# Reshaping a minibinder against a VapC toxin

The binder covers a mostly helical surface where nonpolar side chains lie among charged and polar ones. That surface belongs to the target, a type II toxin-antitoxin system VapC family toxin from the Rhizobium/Agrobacterium group.

Target sequence: MRRIVVDTNVFVRALVKEASEHGRIAEALLSSATLVVTPTVLLEGEWVMRGIMKISRQTINQLLSAALEISAFEFEQHTSVAVAVRAHAAGMDFADALHVSLTAADETFLTFDKGLVKLAQKHMNSVSVELAS

Starting minibinder, 78 residues: SDEEEAVALFIMLMMIAIKQEIKKLKKKVKADGNDSETKRKLASLEKKLKTIKQALKEYFKKNGLDDFIDFLDEILKD

Predicted starting complex, target first:
């Protein structure tokens, strides 16, 4: 099965312009390919939904959680993304949670944000997080 | 903005994907009624799709994007 990295601008705009056939084209793609979702797309998407579209945290978390359950989607760094989505549900800012979750086992996430350190130690205790002082 | 439109359209693609996943799960439950994990996943996705649809319709309505509401109804049509 083909693996296609999602670039939504041109492709999705073409789908929207097709009147009665939009669902069929998208359904055919989703049946014949795996859509690869990258962490950078997730960061941009969350920021636009939260900061510009003013969509609620709960709805954004439900979107992200649903996307992780869809067999047509493959997430780069899937385990890290899943941890970040759970931390987001618990109250962490998504960008913070994702950046912390992408920290490797032999790395330490360093921050000046005391609140972030406390939340990460509570919700993401598998990642080394330290206050910069 | 172009960024808002791109994200809105990506959300619509994701909703089509959720609808297709729900169809797959319904067939699986019909074939094996004792698959409690599949039943749980199905119920979860149905609830999430409903919540997401409502939020996106509210966003489009607030922003005078009635054309996108029509597209949303069309792509979620059974």
């Amino acid at each position: 099965m083909r693996r296609i990295v999602v670039d939504t601008n041109v492709f999705v705009r073409a789908l929207v312009k097709e009147a009665s056939e939009h669902g069929r084209i998208a359904e055919a793609l989703l049946s014949s390919a795996t859509l690869v979702v990258t962490p950078t797309v997730l960061l941009e998407g969350e920021w636009v939904m939260r900061g510009i579209m003013k969509i609620s945290r709960q709805t954004i978390n439900q979107l992200l959680s649903a996307a992780l359950e869809i067999s047509a989607f493959e997430f780069e760094q899937h385990t890290s993304v899943a941890v970040a989505v759970r931390a987001h549900a618990a109250g962490m800012d998504f960008a913070d949670a994702l950046h912390v979750s992408l920290t490797a086992a032999d790395e330490t996430f360093l921050t000046f944000d005391k609140g972030l350190v406390k939340l990460a130690q509570k919700h993401m205790n598998s990642v080394s997080v330290e206050l910069a002082s | 903005s172009d960024e808002e439109e791109a994200v809105a359209l990506f959300i619509m693609l994701m909703m089509i994907a959720i609808k297709q996943e729900i169809k797959k799960l319904k067939k699986k439950v019909k074939a094996d009624g004792n698959d409690s994990e599949t039943k749980r996943k199905l119920a979860s996705l149905e609830k999430k799709l409903k919540t997401i649809k409502q939020a996106l319709k509210e966003y489009f309505k607030k922003n005078g994007l009635d054309d996108f509401i029509d597209f949303l109804d069309e792509i979620l049509k059974d």

Every structure and outcome here is computed, and nothing is measured. Each round makes one or more swaps in the template, the best binder so far.

## Round 1: L9F

Q: What does an aromatic ring do at position 9 of the binder's first helix?

A: L9F ranks worse. Leu9 rests on target Val12, Arg13 and Val16, whereas Phe9 meets target Leu15, His22 and Ala26. Binder Glu5 also loses its salt bridge to target Arg13. The ring may fit poorly where leucine sits.

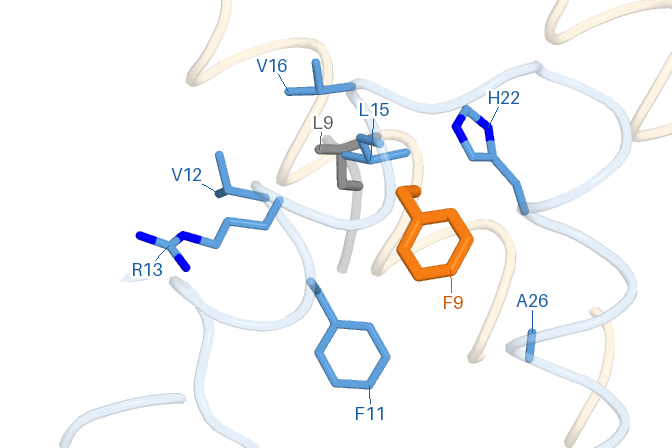
L9F, with the old side chain gray, the new one orange and target residues, including Val12, Arg13, Leu15 and His22, blue. Only one of the repeated predictions is pictured each time, with dashes for its possible hydrogen bonds; the text counts only contacts that most of the models share.

## Round 2: A6K, F10Y, L45Y, Y59I

Q: How do four swaps across the first two helices fare?

A: Together, A6K, F10Y, L45Y and Y59I are inferior by the score. Lys6 gains a salt bridge to target Glu44, but Tyr10 trades target Val6 for Val41. Tyr45 replaces packing with a hydrogen bond to the backbone of target Glu69, and Ile59 trades target Met53 for Ile55. The new polar links may not repay the disturbed packing.

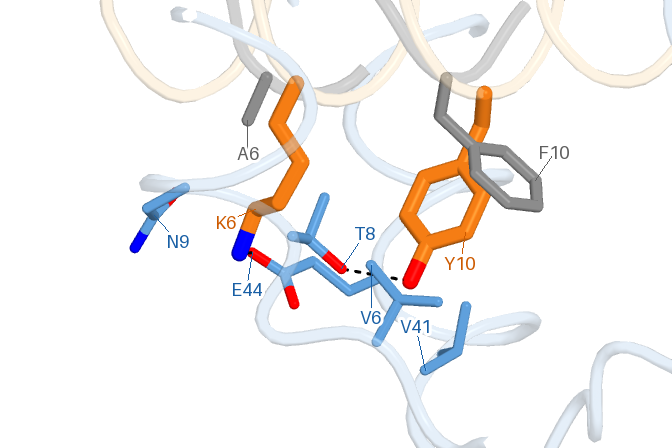
F10Y and A6K with target Val6, Thr8, Val41 and Glu44.

## Round 3: I52V

Q: Does removing one carbon in the second helix matter?

A: I52V ranks better and enters the template. Ile52 touches target Gln62 and Leu63, while Val52 keeps only Leu63. Elsewhere, binder Phe10 reaches target Val41, and binder Ala17 moves from target Ile70 to Phe73. The helices may settle differently, though the contacts do not single out a cause.

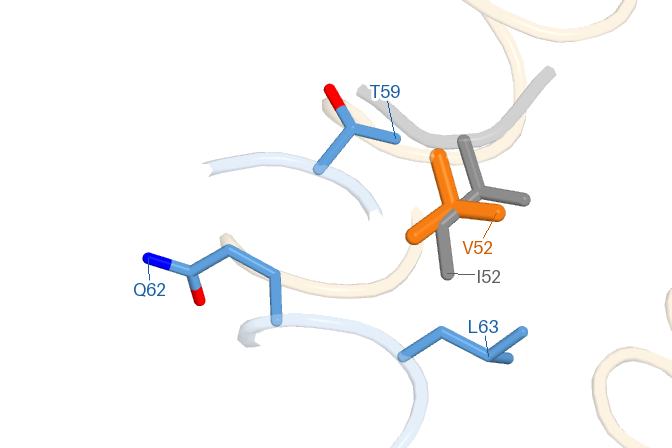
I52V beside target Thr59, Gln62 and Leu63.

## Round 4: E4K, V7Y

Q: What follows a charge reversal and a larger side chain early in the first helix?

A: With E4K and V7Y, the modelled interaction gets much weaker. Glu4 lies against target Ile52 and Met53, but Lys4 finds no lasting partner. Val7 contacts target Gly45, Val48 and Met53, whereas Tyr7 meets Val48 and Ile52. Both positions let go of target Met53, so either swap could be responsible.

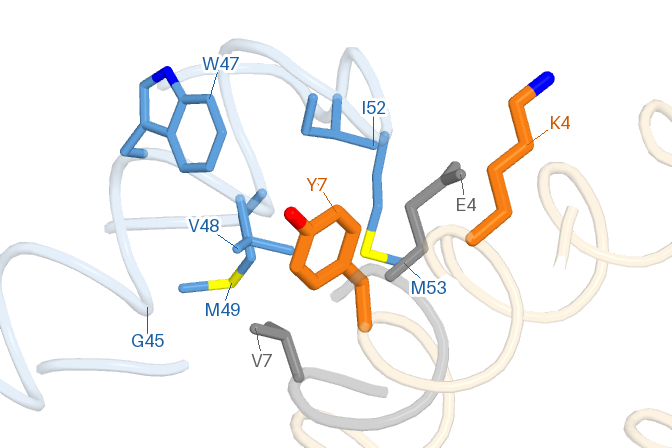
V7Y and E4K near target Gly45, Val48, Ile52 and Met53.

## Round 5: Q20H

Q: How does histidine compare with glutamine late in the first helix?

A: Q20H is inferior by the score. Both side chains touch target Leu30, but binder Leu13 and Ile16 now lose that residue, and Leu13 also loses target Leu35. The cost may lie in this neighboring packing.

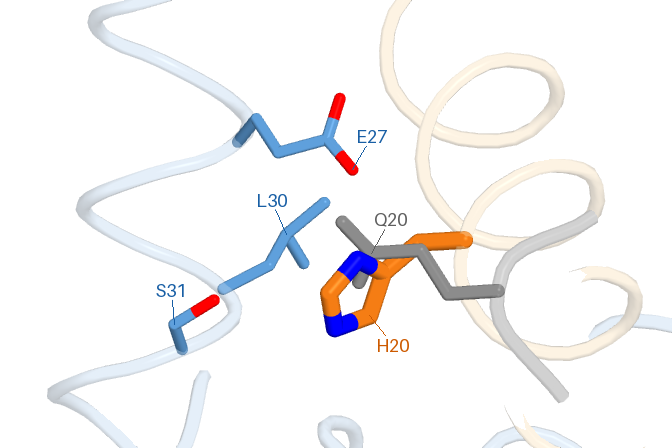
Q20H with target Glu27, Leu30 and Ser31.

## Round 6: E4F, L13W, I18M, A55N

Q: What comes of adding two aromatics, a methionine and an asparagine?

A: E4F, L13W, I18M and A55N rank far worse. Phe4 keeps target Met53 but drops Ile52, and Trp13 exchanges target Leu30 for Ala26 and Leu29. Met18 stays on target Ala66, while Asn55 adds a hydrogen bond to target Thr59. The binder shifts, and its Phe10 loses target Val6 and Thr8. Tryptophan's bulk is a plausible but unproven cause.

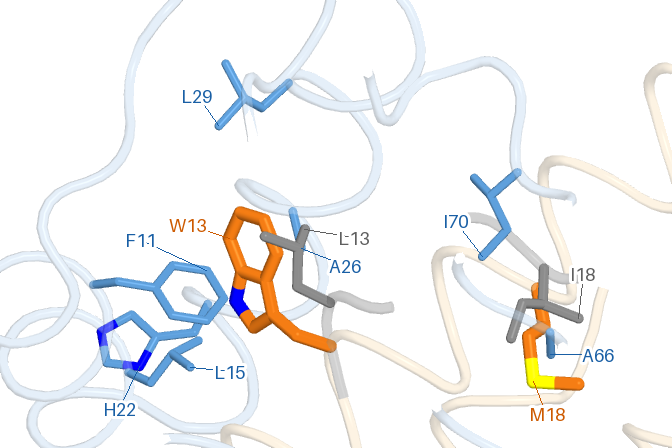
L13W and I18M with target Ala26, Leu29, Ala66 and Ile70.

## Round 7: F10W, V52Y

Q: What happens when two nonpolar contact residues grow?

A: F10W with V52Y is far inferior by the score. In the template, Phe10 sits on target Val6, Thr8 and Val41, and Val52 on target Leu63. The variant cannot be placed reliably, so crowding at either site is only a guess.

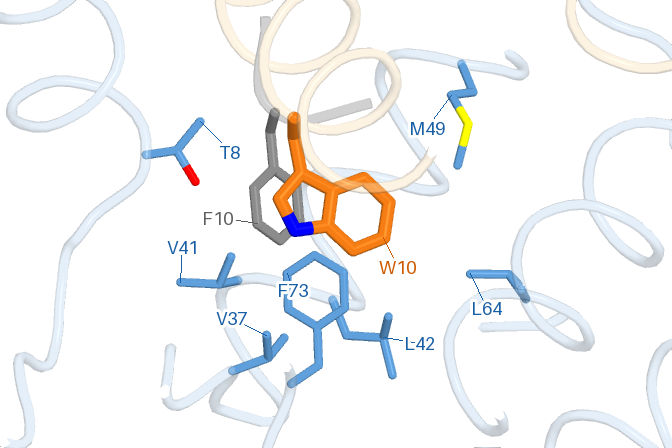
F10W with target Thr8, Val37, Val41 and Phe73.

## Round 8: E5V

Q: What does exchanging an acid for valine do in the first helix?

A: E5V makes the modelled interaction much weaker. Neither side chain holds a consistent target contact here. Binder Phe10 loses target Val6, and binder Phe71 trades target His22 for Ala19, which hardly explains so large a drop. Valine's low helix propensity or the lost charge might contribute.

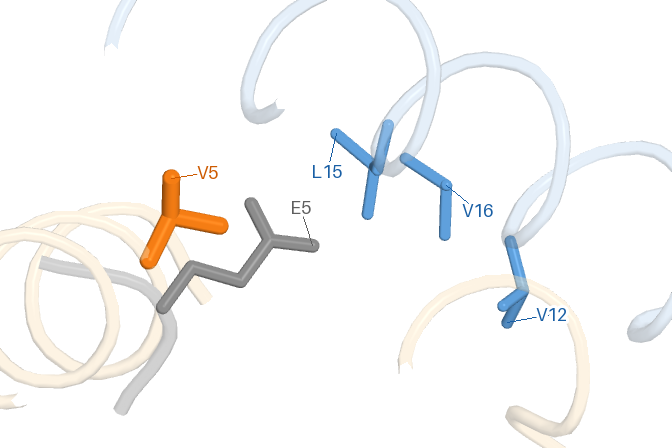
E5V with target Val12, Leu15 and Val16.

## Round 9: E74K

Q: How does a charge reversal in the third helix fare?

A: E74K ranks about the same, so the template keeps Glu74. The glutamate has no regular target partner, and lysine only grazes target Ser20. The position seems too peripheral for its charge to matter much.

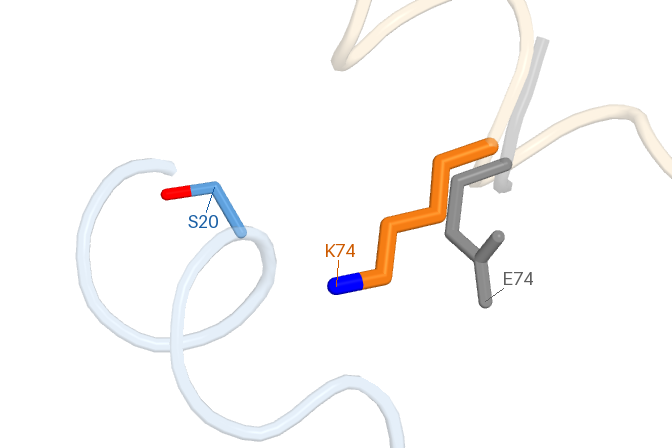
E74K beside target Ser20.

## Round 10: E5D, I16A, E21G, V52L

Q: What if three side chains shrink while another grows?

A: E5D, I16A, E21G and V52L rank far worse, leaving no dependable bound arrangement. In the template, Ile16, Glu21 and Val52 touch target Leu30, Ile70 and Leu63, respectively. Trimming the first two probably removes packing, and glycine and aspartate may also destabilize the first helix.

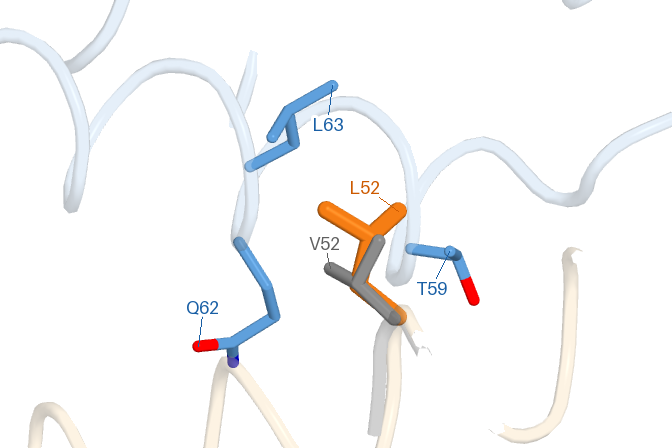
V52L laid onto the earlier design's pose, with target Thr59, Gln62 and Leu63.

## Round 11: V7L, L13Y, L45R, F71D

Q: How does the design respond to swaps in all three helices?

A: The modelled interaction gets far weaker with V7L, L13Y, L45R and F71D, and the binder's placement becomes uncertain. Charges replace Leu45, which lies on target Ala66 and Glu69, and Phe71, which lies on target His22 and Gly23. Binder Val7 and Leu13 both grow at largely nonpolar sites. Buried charge or crowding could be at fault.

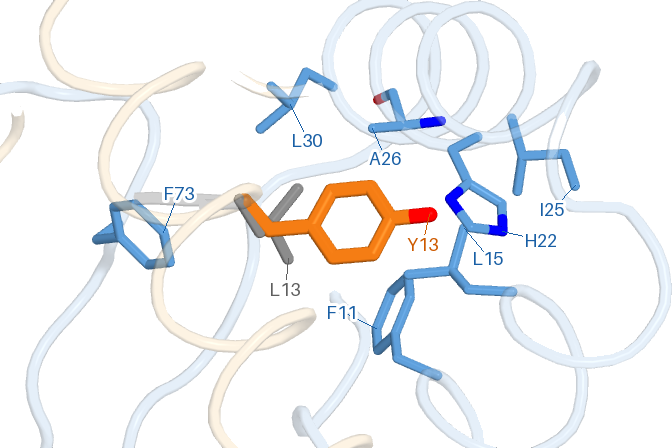
L13Y laid onto the earlier design's pose, with target Leu15, Ala26, Leu30 and Phe73.

## Round 12: I18A, F71M

Q: What do smaller nonpolar residues do in the first and third helices?

A: I18A and F71M are superior by the score, and both join the template. Ile18 touches target Ala66, while Ala18 touches target Ile70. Binder position 71 moves from target His22 and Gly23 to Val16 and Lys17. Binder Glu21 also gains hydrogen bonds to target Ser71. Less bulk may allow closer seating, but neither swap is tested alone.

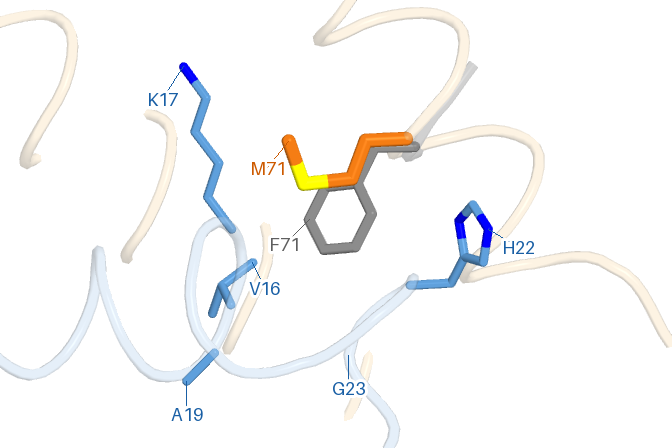
F71M with target Val16, Lys17, His22 and Gly23.

## Round 13: L45F, K48W, Y59W, E74H

Q: How do new rings in the second and third helices fare?

A: L45F, K48W, Y59W and E74H rank far worse. Lys48 has a hydrogen bond to target Ser65 and a salt bridge to target Glu69, and Trp48 gives up both while reaching target Leu63. Phe45 adds target Glu69 and Ile70, Trp59 stays on target Met53, and His74 trades target His22 for Ser20. Losing lysine's polar pairings may be part of the cost.

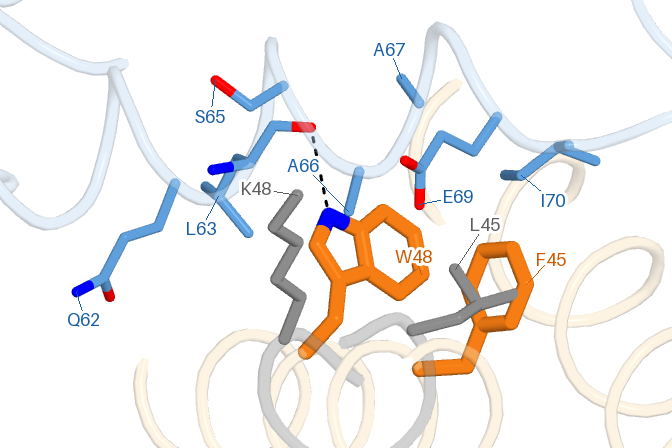
K48W and L45F with target Leu63, Ser65, Ala66 and Glu69.

## Round 14: M12A, I16V, A18K, L45E

Q: What results from two trimmed side chains and two new charges?

A: M12A, I16V, A18K and L45E are far inferior by the score, with no trustworthy model of the complex. In the template, Met12 brushes target Val16, and Ile16 meets target Glu27 and Leu30. Binder Ala18 and Leu45 rest on target Ile70 and Ala66, nonpolar partners that probably suit charges poorly.

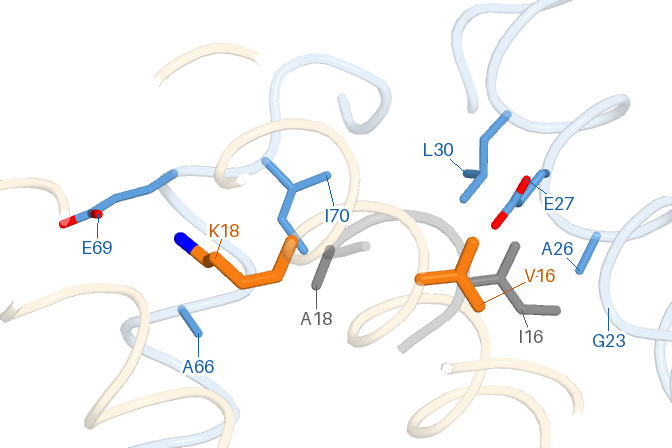
I16V and A18K with target Glu27, Leu30, Ala66 and Ile70.

## Round 15: V52L, Y59L

Q: What does a pair of leucines do in the second helix?

A: V52L and Y59L leave the modelled interaction essentially unchanged, and the template stands. Leu52 keeps target Leu63 and adds Gln62. Leu59 leaves target Met53 for Ile55, while binder Asn63 picks up target Met53. These gains and losses appear to balance.

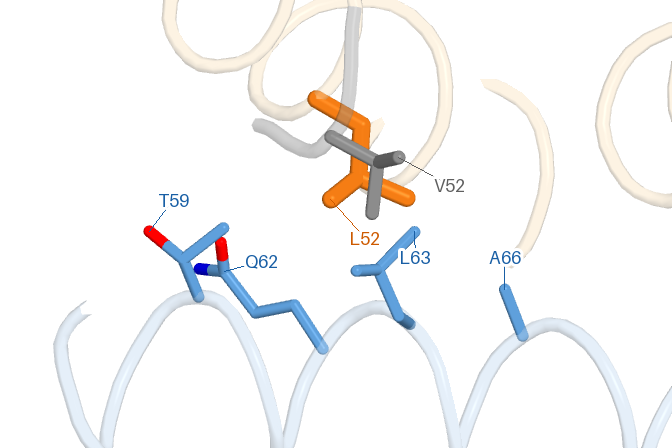
V52L near target Gln62, Leu63 and Ala66.

## Round 16: S44T

Q: Does an extra methyl group in the second helix matter?

A: S44T is about level by the score and is not kept. Ser44 hydrogen bonds to target Glu69, which Thr44 scarcely reaches. That bond seems to contribute little, perhaps because water can substitute for it.

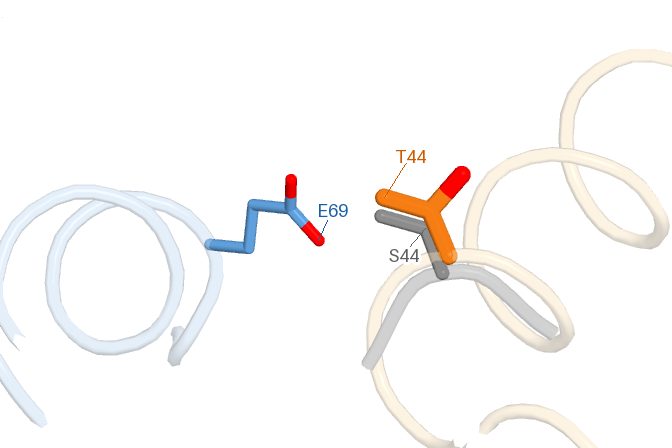
S44T beside target Glu69.

## Round 17: L13K, Y59F

Q: What if the first helix gains a charge and the second loses a hydroxyl?

A: L13K with Y59F ranks far worse, and the binder has no clear position on the target. Leu13 nestles among target Val12, Val16, Leu30 and Leu35, while Tyr59 touches target Met53. Putting a charge into that nonpolar cluster is the likelier problem, although the swaps are not separated.

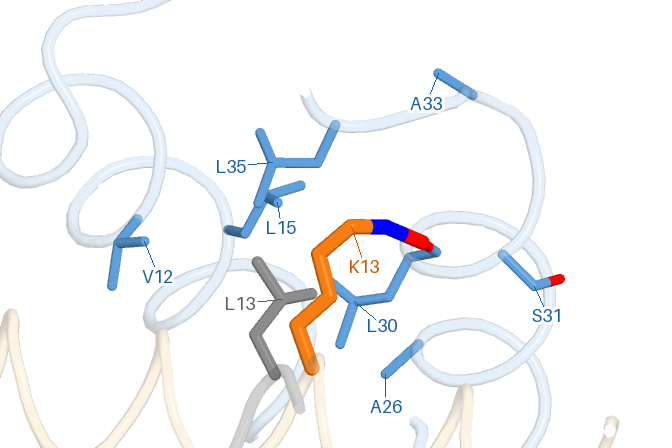
L13K with target Val12, Leu30 and Leu35.

## Round 18: A6Q, M14I, Q20H, K23R

Q: How do four swaps along the first helix fare?

A: With A6Q, M14I, Q20H and K23R, the modelled interaction gets stronger, and all four enter the template. Ala6 touches target Asn9, whereas Gln6 hydrogen bonds to target Thr8. Ile14 keeps methionine's partners, target Leu63, Ala67 and Phe73.

Gln20 bonds to the backbone of target Glu27, while His20 bonds to its side chain and touches target Leu30 and Ser31. Arg23 adds a salt bridge to the same glutamate, where Lys23 has no stable contact. Added polar pairing around retained packing may explain the gain. No single swap can take credit, and Q20H alone ranks worse on an earlier template.

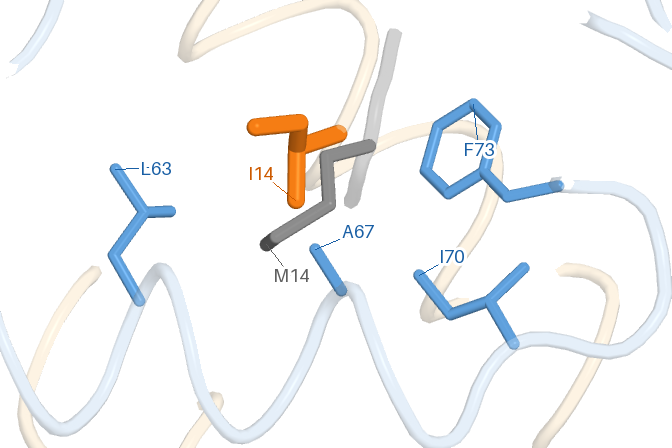
M14I with target Leu63, Ala67, Ile70 and Phe73.

## Round 19: L9D, L13F

Q: What happens when an acid and a ring replace two leucines in the first helix?

A: L9D and L13F are far inferior by the score. Leu9 lies on target Arg13 and Val16, but Asp9 touches only target Val12 and forms no salt bridge. Phe13 keeps target Leu35 while exchanging Val6 and Val12 for Phe11, Leu15 and Phe73. Binder Phe10 and Ile14 lose target Val6 and Phe73, respectively, suggesting that the new contacts come at their neighbors' expense.

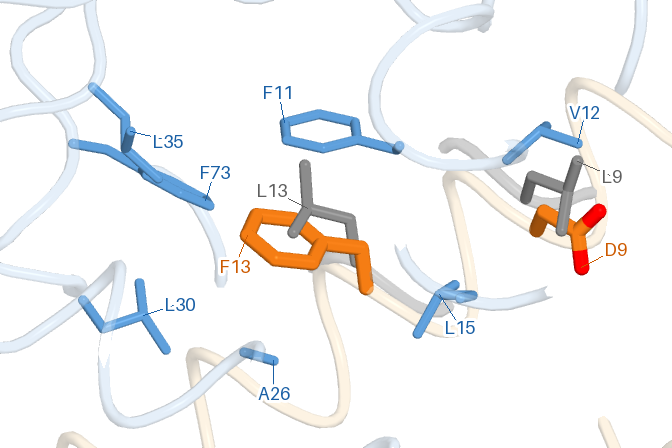
L13F and L9D with target Phe11, Val12, Leu15, Leu35 and Phe73.

## The design with A6Q, M14I, I18A, Q20H, K23R, I52V and F71M

The best design is the template from round 18, which also carries the swaps of rounds 3 and 12. It ranks far better than the start, and its interface is predicted with confidence.

Final sequence: SDEEEQVALFIMLIMIAAKHEIRKLKKKVKADGNDSETKRKLASLEKKLKTVKQALKEYFKKNGLDDFIDMLDEILKD

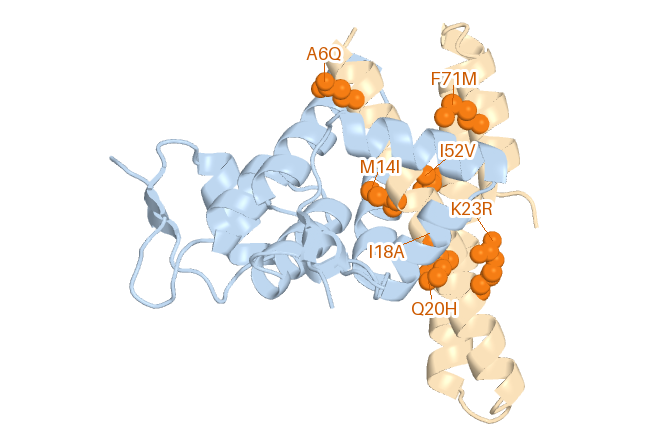
The whole final complex, with the target pale blue, the binder pale orange and side chains that differ from the start as orange spheres.

## What this target wants from a binder

The predictions favor a nonpolar face on the first helix. Binder Val7 and Ile11 cover the area around target Met53, and binder Leu9 lies on target Arg13 and Val16. Binder Phe10 meets target Val6 and Val41, binder Leu13 meets target Val12 and Leu35, and binder Ile14 meets target Leu63, Ala67 and Phe73. Modest side chains are favored around this face: valine at binder position 52, and alanine at 18 together with methionine at 71. Binder Leu45 supplies nonpolar cover for target Ala66.

Polar partners complete the modelled interface. Binder Gln6 pairs with target Thr8, binder His20 and Arg23 with target Glu27, binder Glu21 and Lys24 with target Ser71, and binder Lys48 with target Ser65 and Glu69.

The clearest things to avoid are phenylalanine at binder position 9 and valine at 5, since each ranks worse alone. Every design that replaces binder Val7, Phe10, Leu13, Leu45 or Lys48 also falls behind, though always with other swaps present. Overall, the predictions favor keeping extra bulk and charge out of the nonpolar face and placing hydrogen bonds and salt bridges around it.